Engineer: This site on ribosomal protein S20 from Hexamitinae mixes greasy side chains with lysines and arginines along a set of strands. A binder has to cover the nonpolar patches while accommodating the charges and exposed backbone.

The target is: MAEDKKVSQTLTYKLVLVAKDLPLVENFCRKLKQSTEGCNVKISGATRLPVKRLAITTRKSPCGNGSNTWDRYELRLYKRTFNVTSSPEELQELFKTCKNPAGVQLTIQQIE

The starting minibinder is: SSLIEEAIELMQEQLGSDLYEDILEMISAVYRAIRERRRRRRGEEEEEEEEEEEELEELLAYAAIVLLEAYRRYLEGDGDDDVEVVVELDV

In silico complex, binder last:
């Protein structure tokens, strides 16, 4: 006699983390991995993507006085990704325990 | 100052509370630096032309849009984007 399992559907998620503060995002990544060790959440990562630089430059002298010098205002962004396999309920419980701090942008994408 | 602030507030409402504020603070820092430079060269007793102020605000609103779009693409992309996005303002 075959037994049908009534289980929550297991899905694959991509977690995308972006921050301007490198220690902050790295600390959160560590906490996130630690939070998954005690539950049915399978995690792969963190994948570190290249640093993104957003900048504005302005000319130091409006007249371009023979020297091509610029002031630079720069924001560096750090991106980390994880692949997570879990049910939606398990993922919600994970983030109930491990909430992203202010200054870390978290995006959750369902892959499958 | 009010045009930039209005553009910033509207975009902030549409994009949420992510790293949006850090980009807007960079824009604000540039705005203040340029206005202070112009004030020093003009002298404290002279008034800044409203047209120059409006043009600066429009340029910075454009810069904000470009940088916020680059940020959005970075959030959604898988590393296909340019490593650096620079807005050059000849002001």
């Amino acid at each position: 006699m075959a037994e049908d399992k009534k289980v929550s559907q297991t899905l694959t998620y991509k977690l995308v983390l972006v921050a301007k503060d490198l220690p902050l995002v790295e600390n959160f990544c560590r906490k996130l991995k630690q939070s998954t060790e005690g539950c049915n959440v399978k995690i792969s990562g963190a994948t570190r993507l290249p640093v993104k630089r957003l900048a504005i430059t302005t000319r130091k002298s409006p007249c371009g006085n023979g020297s091509n010098t610029w002031d630079r205002y720069e924001l560096r962004l750090y991106k980390r990704t994880f692949n997570v396999t879990s049910s939606p309920e398990e993922l919600q419980e994970l983030f109930k325990t491990c909430k992203n701090p202010a200054g870390v942008q978290l995006t959750i994408q369902q892959i499958e | 100052s009010s045009l930039i602030e209005e553009a910033i507030e509207l975009m902030q409402e549409q994009l949420g509370s992510d790293l949006y504020e850090d980009i807007l603070e960079m824009i604000s820092a540039v705005y203040r630096a340029i206005r202070e430079r112009r004030r020093r060269r003009r002298g404290e007793e002279e008034e800044e032309e409203e047209e120059e102020e409006e043009e600066l605000e429009e340029l910075l609103a454009y810069a904000a849009i470009v940088l916020l779009e680059a940020y959005r693409r970075y959030l959604e992309g898988d590393g296909d984007d340019d490593v650096e996005v620079v807005v050059e303002l000849d002001v």

Analyst: Every structure and outcome here is computed, with no measurement behind it. Two binder helices lie against the target, and a binder strand pairs with the target's backbone from Arg53 to Thr57.

Engineer: The first round changes binder methionine 26 to alanine. Is that an improvement or a regression?

Analyst: A large predicted regression. Met26, on the first helix, rests against the target's Tyr73, Glu74 and Leu75. Alanine keeps none of those contacts, which suggests this patch needs a sizeable side chain to cover it.

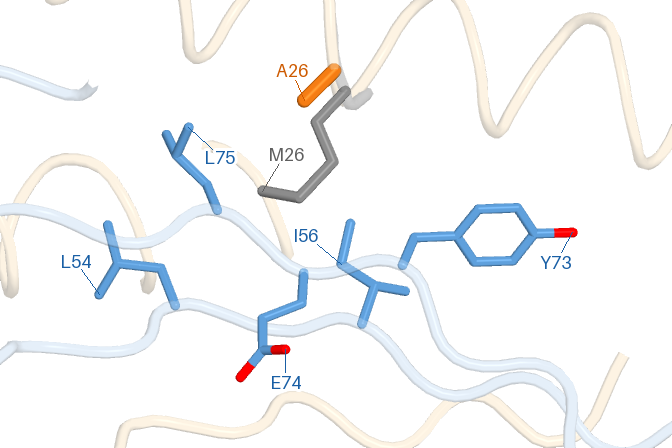
Methionine 26 to alanine near target Tyr73, Glu74 and Leu75, with the old side chain gray, the new one orange and target residues blue. Each close-up shows one of several predicted models, with close polar atoms joined by dashes; the text follows the consensus of the predictions, so the two can differ.

Engineer: How would you describe the impact of leucine 89 to phenylalanine, on the binder's strand?

Analyst: Negative, the prediction says. The ring keeps leucine's contact with target Ile56 and reaches Thr58, but binder Ile27, Ile34 and Val91 lose their hold on that pair. It may be crowding out its neighbors.

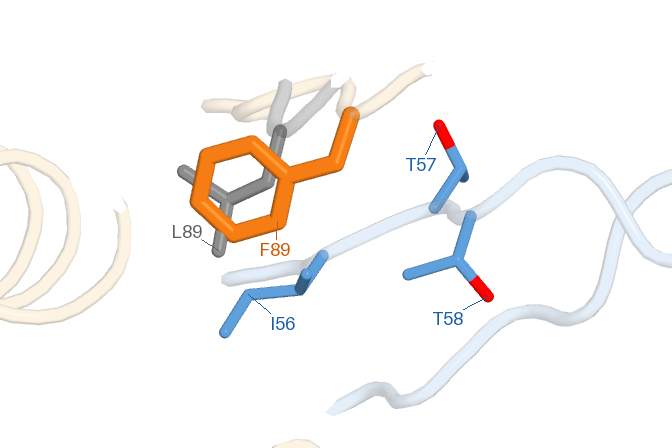
Leucine 89 to phenylalanine beside target Ile56, Thr57 and Thr58.

Engineer: Is valine 30 to tyrosine, with valine 86 to threonine, worth synthesizing for tighter binding?

Analyst: No, it is predicted to bind far worse. Tyr30 retains valine's contacts with target Ile56 and Tyr73, touches Asp71 and hydrogen-bonds to Thr58, while Thr86 adds target Thr57 to its Ala55 contact. However, binder Arg37 loses its bond to the target's Arg59 backbone. Tyrosine may be too bulky, though neither replacement is isolated.

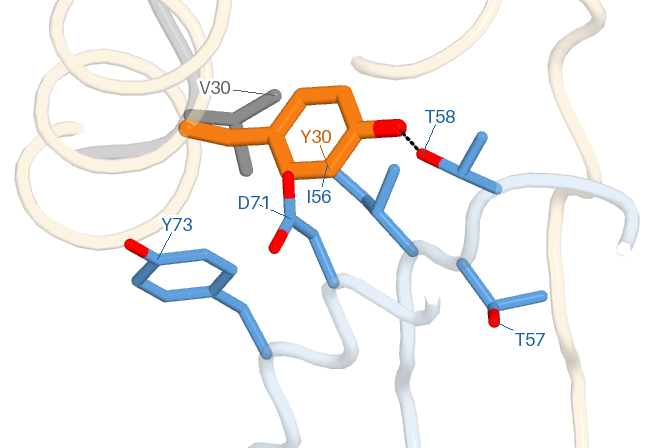
Valine 30 to tyrosine among target Ile56, Thr58, Asp71 and Tyr73.

Engineer: Do glutamate 84 to valine and valine 86 to proline together improve on the running best?

Analyst: They are a modelled regression. Position 84 gives up its salt bridge to target Arg72, and Pro86 leaves target Ala55, only grazing Thr57 and Trp70. Proline also tends to distort strands, so either replacement could be responsible.

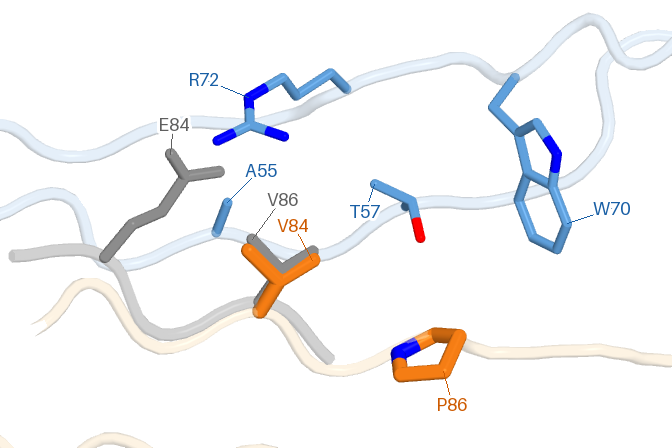
Glutamate 84 to valine and valine 86 to proline near target Ala55, Thr57, Trp70 and Arg72, with the old binder laid onto the new pose.

Engineer: What is the impact of arginine 37 to glutamate, with alanine 70 to arginine?

Analyst: Strongly negative, as computed. Arg37 bonds to the target's Arg59 backbone and lies against Pro62, whereas glutamate merely brushes Lys60. On the second helix, Arg70 brings positive charge close to target Lys52. The lost bond and the repulsion are both plausible costs.

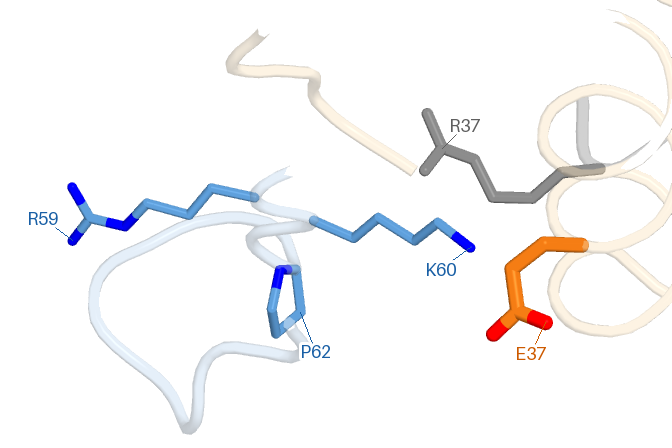
Arginine 37 to glutamate near target Arg59, Lys60 and Pro62.

Engineer: Would aspartate 22 to arginine be worth making?

Analyst: No, it is expected to bind worse. Both side chains touch target Lys20 and Leu75, but arginine cannot keep aspartate's salt bridge to the lysine. That loss probably contributes.

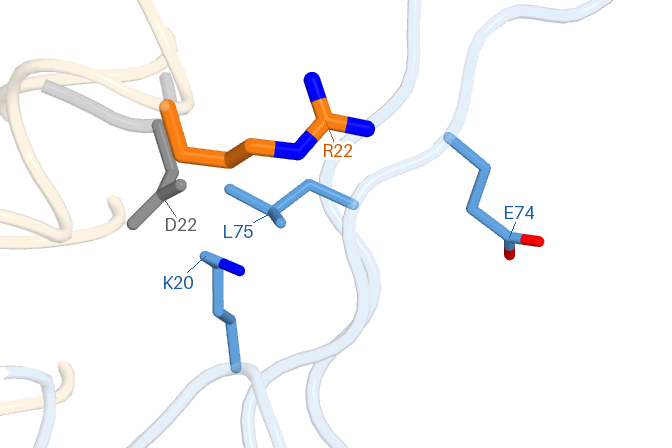
Aspartate 22 to arginine beside target Lys20, Glu74 and Leu75.

Engineer: Is arginine 41 to leucine, with aspartate 81 to glutamate, a step forward or back?

Analyst: A predicted step back. Position 41 loses a marginal contact with target Ser61, and loop residue 81 gains a backbone bond to target Lys52. Elsewhere, binder Arg37 loses its bond to target Arg59, and binder Tyr74 and Gly77 lose bonds to target Lys79. These indirect losses may matter more than the local changes.

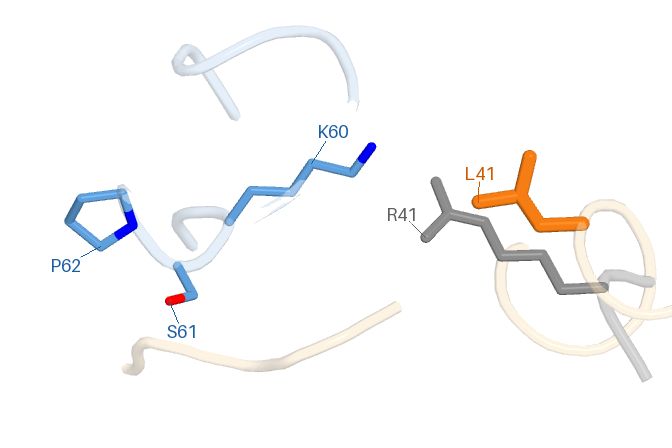
Arginine 41 to leucine near target Lys60, Ser61 and Pro62.

Engineer: How does aspartate 22 to asparagine, with valine 87 to isoleucine, affect binding?

Analyst: Negatively, according to the prediction. Neutral asparagine forfeits the salt bridge to target Lys20. Ile87 touches target Ile56, and its backbone pairing moves from target Ala55 and Thr57 to Thr57 and Arg59. The strand appears to slip, but I cannot separate the two effects.

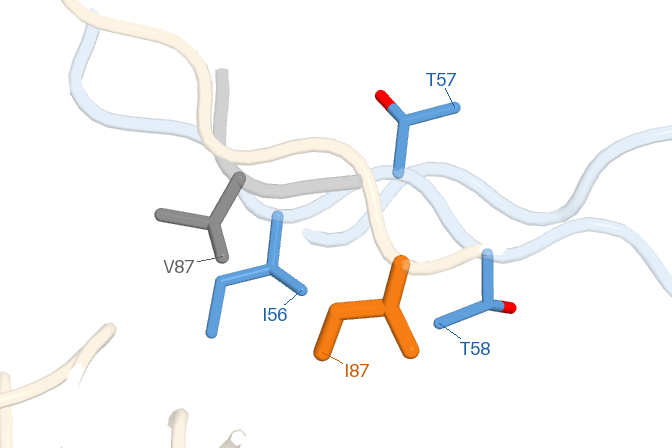
Valine 87 to isoleucine beside target Ile56, Thr57 and Thr58, with the old binder laid onto the new pose.

Engineer: Is the binder's leucine 75 to phenylalanine worth synthesizing?

Analyst: Yes, it is predicted to bind better, and it becomes the running best. From the second helix, leucine touches target Val18 and Gln105. Phenylalanine keeps these, extends to Val16 and Thr107, and bonds to Lys79 through its backbone. The broad ring seems to cover strand surface that leucine leaves open.

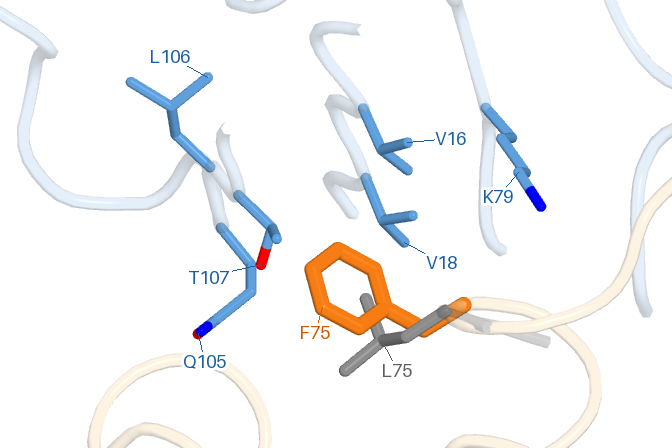
Leucine 75 to phenylalanine among target Val16, Val18, Lys79, Gln105 and Thr107.

Engineer: Is leucine 60 to phenylalanine, with leucine 89 to isoleucine, an improvement or a regression?

Analyst: Neither; it is modelled on par, so the running best stands. Position 60 has no lasting target contact with either residue. Ile89 preserves leucine's contact with target Ile56 and backbone pairing with Thr57, as might be expected of a similarly sized side chain.

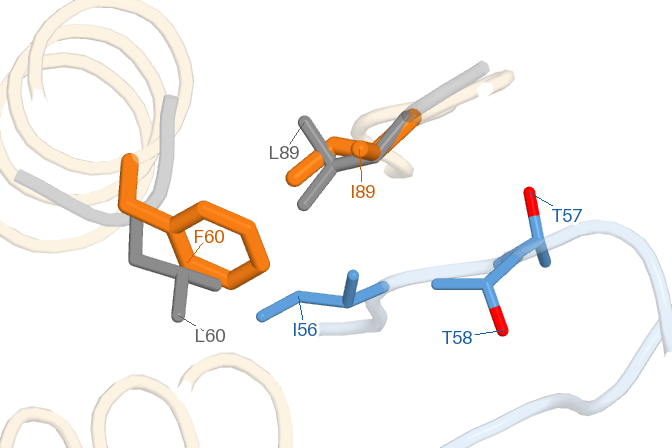
Leucine 89 to isoleucine and leucine 60 to phenylalanine, shown with target Ile56, Thr57 and Thr58.

Engineer: How would you describe the impact of leucine 67 to tyrosine?

Analyst: Sharply negative in the prediction. Leu67, on the second helix, sits against target Leu54 and Ile56. Tyrosine keeps those contacts and bonds to the target's Ala55 and Ile56 backbone, but binder Val86 loses contact with that alanine. I infer that a large, polar-tipped ring fits poorly so close to the paired strands.

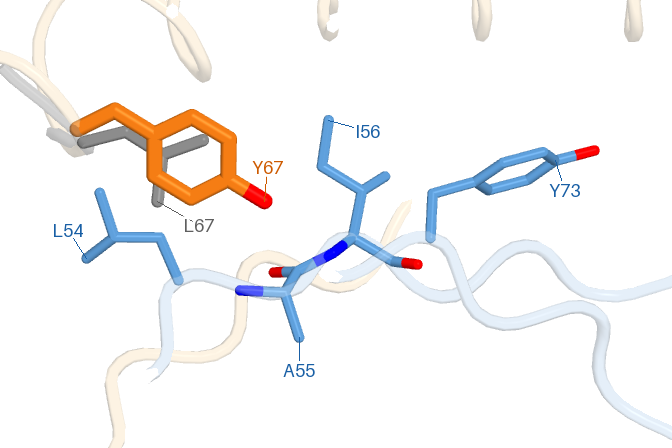
Leucine 67 to tyrosine beside target Leu54, Ala55 and Ile56.

Engineer: Is leucine 19 to isoleucine, with methionine 26 to phenylalanine, a candidate for synthesis?

Analyst: Yes, predicted binding improves, and both replacements join Phe75 in the running best. Ile19 keeps target Gln105 but lets go of Val18. Phe26 holds methionine's partners and adds target Ile56, while binder Arg37 gains a bond to target Thr58 and a salt bridge to Asp71. Fuller nonpolar coverage is a plausible cause, but the credit belongs to the pair.

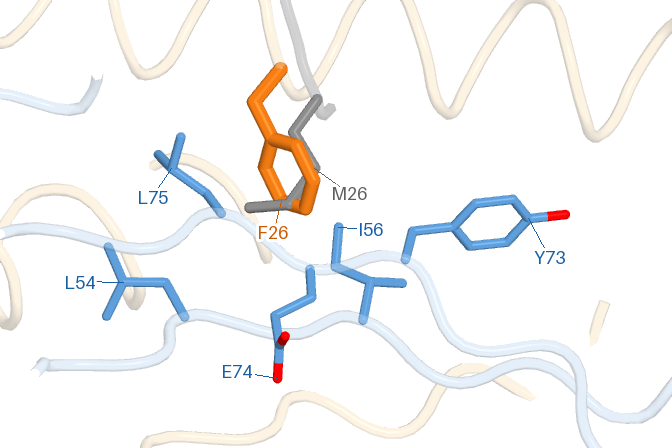
Methionine 26 to phenylalanine among target Ile56, Tyr73, Glu74 and Leu75.

Engineer: Does aspartate 22 to glutamate, with valine 83 to histidine, gain or lose ground?

Analyst: It is predicted to lose ground. Glu22 keeps the salt bridge to target Lys20, and His83, just before the binder's strand, keeps its backbone pairing with target Arg53 and adds Pro50. But binder Glu25 loses its own bridge to that lysine, and binder Tyr71 leaves target Leu54.

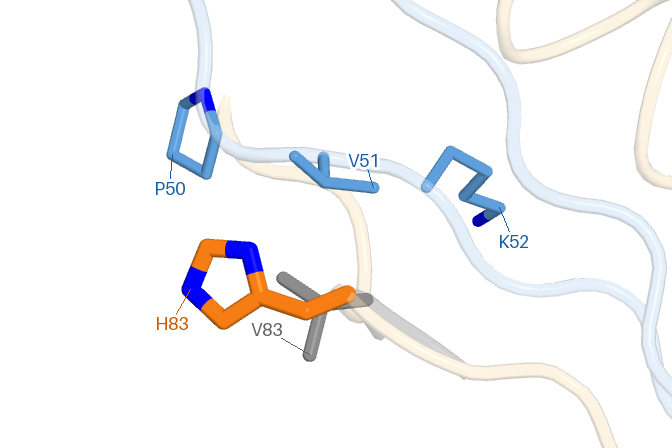
Valine 83 to histidine near target Pro50, Val51 and Lys52.

Engineer: What is the effect of aspartate 22 to glutamate alone?

Analyst: Negative in the model, so histidine is not needed to explain the previous decline. The bridge to target Lys20 survives, yet binder Glu25 and Tyr71 lose the same contacts. Charge alone seems insufficient here, and aspartate's shorter reach may let Glu25 share the lysine.

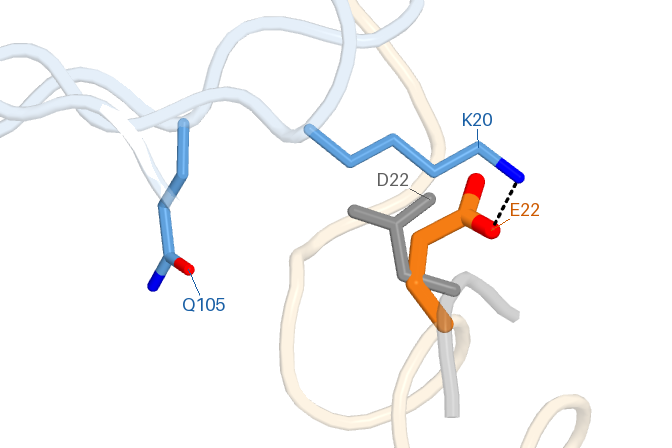
Aspartate 22 to glutamate, shown with target Lys20 and Gln105.

Engineer: Is arginine 41 to asparagine, with valine 83 to tyrosine, worth making?

Analyst: Probably not; predicted binding looks unchanged, and neither is kept. Asn41 drops the bond that arginine now makes to the target's Lys60 backbone. Tyr83 maintains the pairing with target Arg53 and leans against Pro50 and Lys52. The changes may offset each other, or both may matter little.

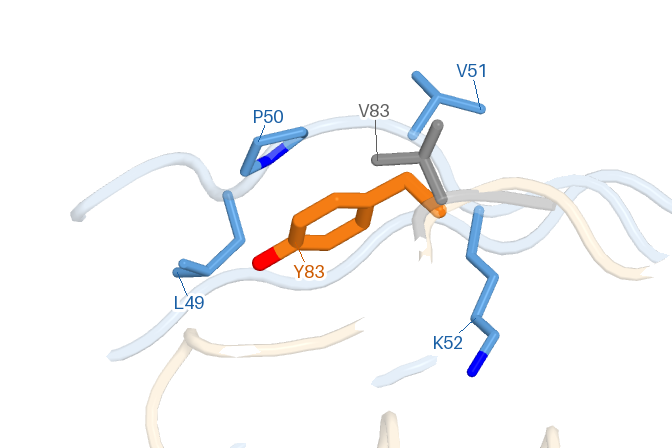
Valine 83 to tyrosine near target Leu49, Pro50, Val51 and Lys52.

Engineer: Is the binder's aspartate 18 to valine better or worse than the running best?

Analyst: Neither; it is computed to be on par and is not carried forward. Aspartate touches target Gln105, and valine adds Gly103 and Val104, while binder Arg41 loses its bond to target Lys60. Extra contact here brings no evident net gain.

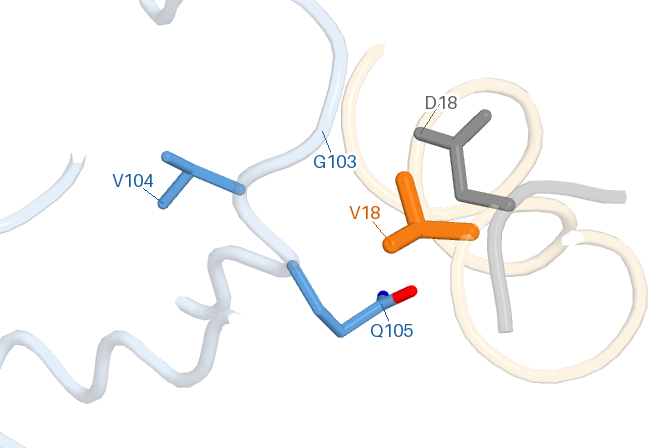
Aspartate 18 to valine beside target Gly103, Val104 and Gln105.

Engineer: What is the impact of leucine 67 to tyrosine, with tyrosine 71 to glutamate?

Analyst: Strongly negative, as predicted, and the pose shifts. Tyr67 leaves target Ile56 and reaches toward Lys52 and Leu77. Glu71 forms salt bridges with target Lys52 and Lys79 but abandons the ring's contacts with Val18, Leu54 and Leu77. The bridges apparently cannot make up for the lost nonpolar fit, though Tyr67 also fares badly alone, leaving glutamate's share uncertain.

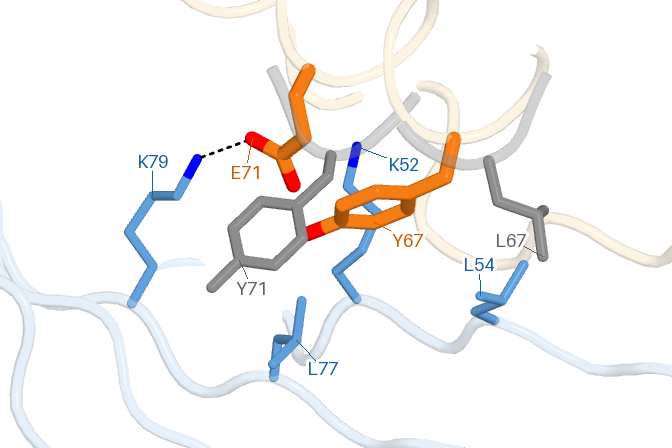
Tyrosine 71 to glutamate and leucine 67 to tyrosine among target Lys52, Leu54, Leu77 and Lys79, with the old binder laid onto the new pose.

Engineer: Which design comes out best overall?

Analyst: The one with leucine 19 to isoleucine, methionine 26 to phenylalanine and leucine 75 to phenylalanine. Its interface is confidently modelled, and it is predicted to bind better than the start.

Its sequence is: SSLIEEAIELMQEQLGSDIYEDILEFISAVYRAIRERRRRRRGEEEEEEEEEEEELEELLAYAAIVLLEAYRRYFEGDGDDDVEVVVELDV

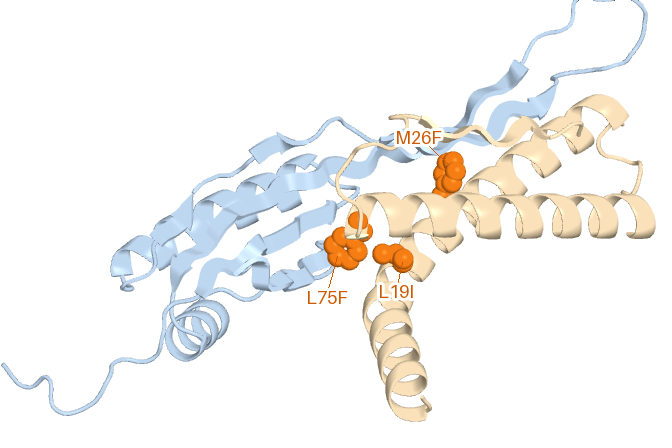
The final complex, with the target pale blue, the binder pale orange and side chains that differ from the start as orange spheres.

Engineer: So what does this target want from a binder?

Analyst: The predictions favor nonpolar coverage sized to each spot. Phenylalanine suits binder position 75, over target Val16 and Val18. Position 26 needs bulk against target Tyr73 and Leu75, with phenylalanine favored in the company of Ile19. Around target Leu54 and Ile56, they favor compact aliphatic residues at binder positions 30, 67 and 89.

The best model also retains binder Tyr71 and Tyr74 against target Leu77, and keeps the strand paired with target Arg53, Ala55 and Thr57. Its charged partners include binder Asp22 and Glu25 for target Lys20, Arg37 for target Asp71, and Glu84 for target Arg72.

The predictions argue against shrinking position 26, putting rings at 67 or 89, and replacing Asp22, even with glutamate. On evidence from paired replacements only, they also discourage tyrosine at 30, proline in the strand, glutamate at 37 or 71, and positive charge beside target Lys52.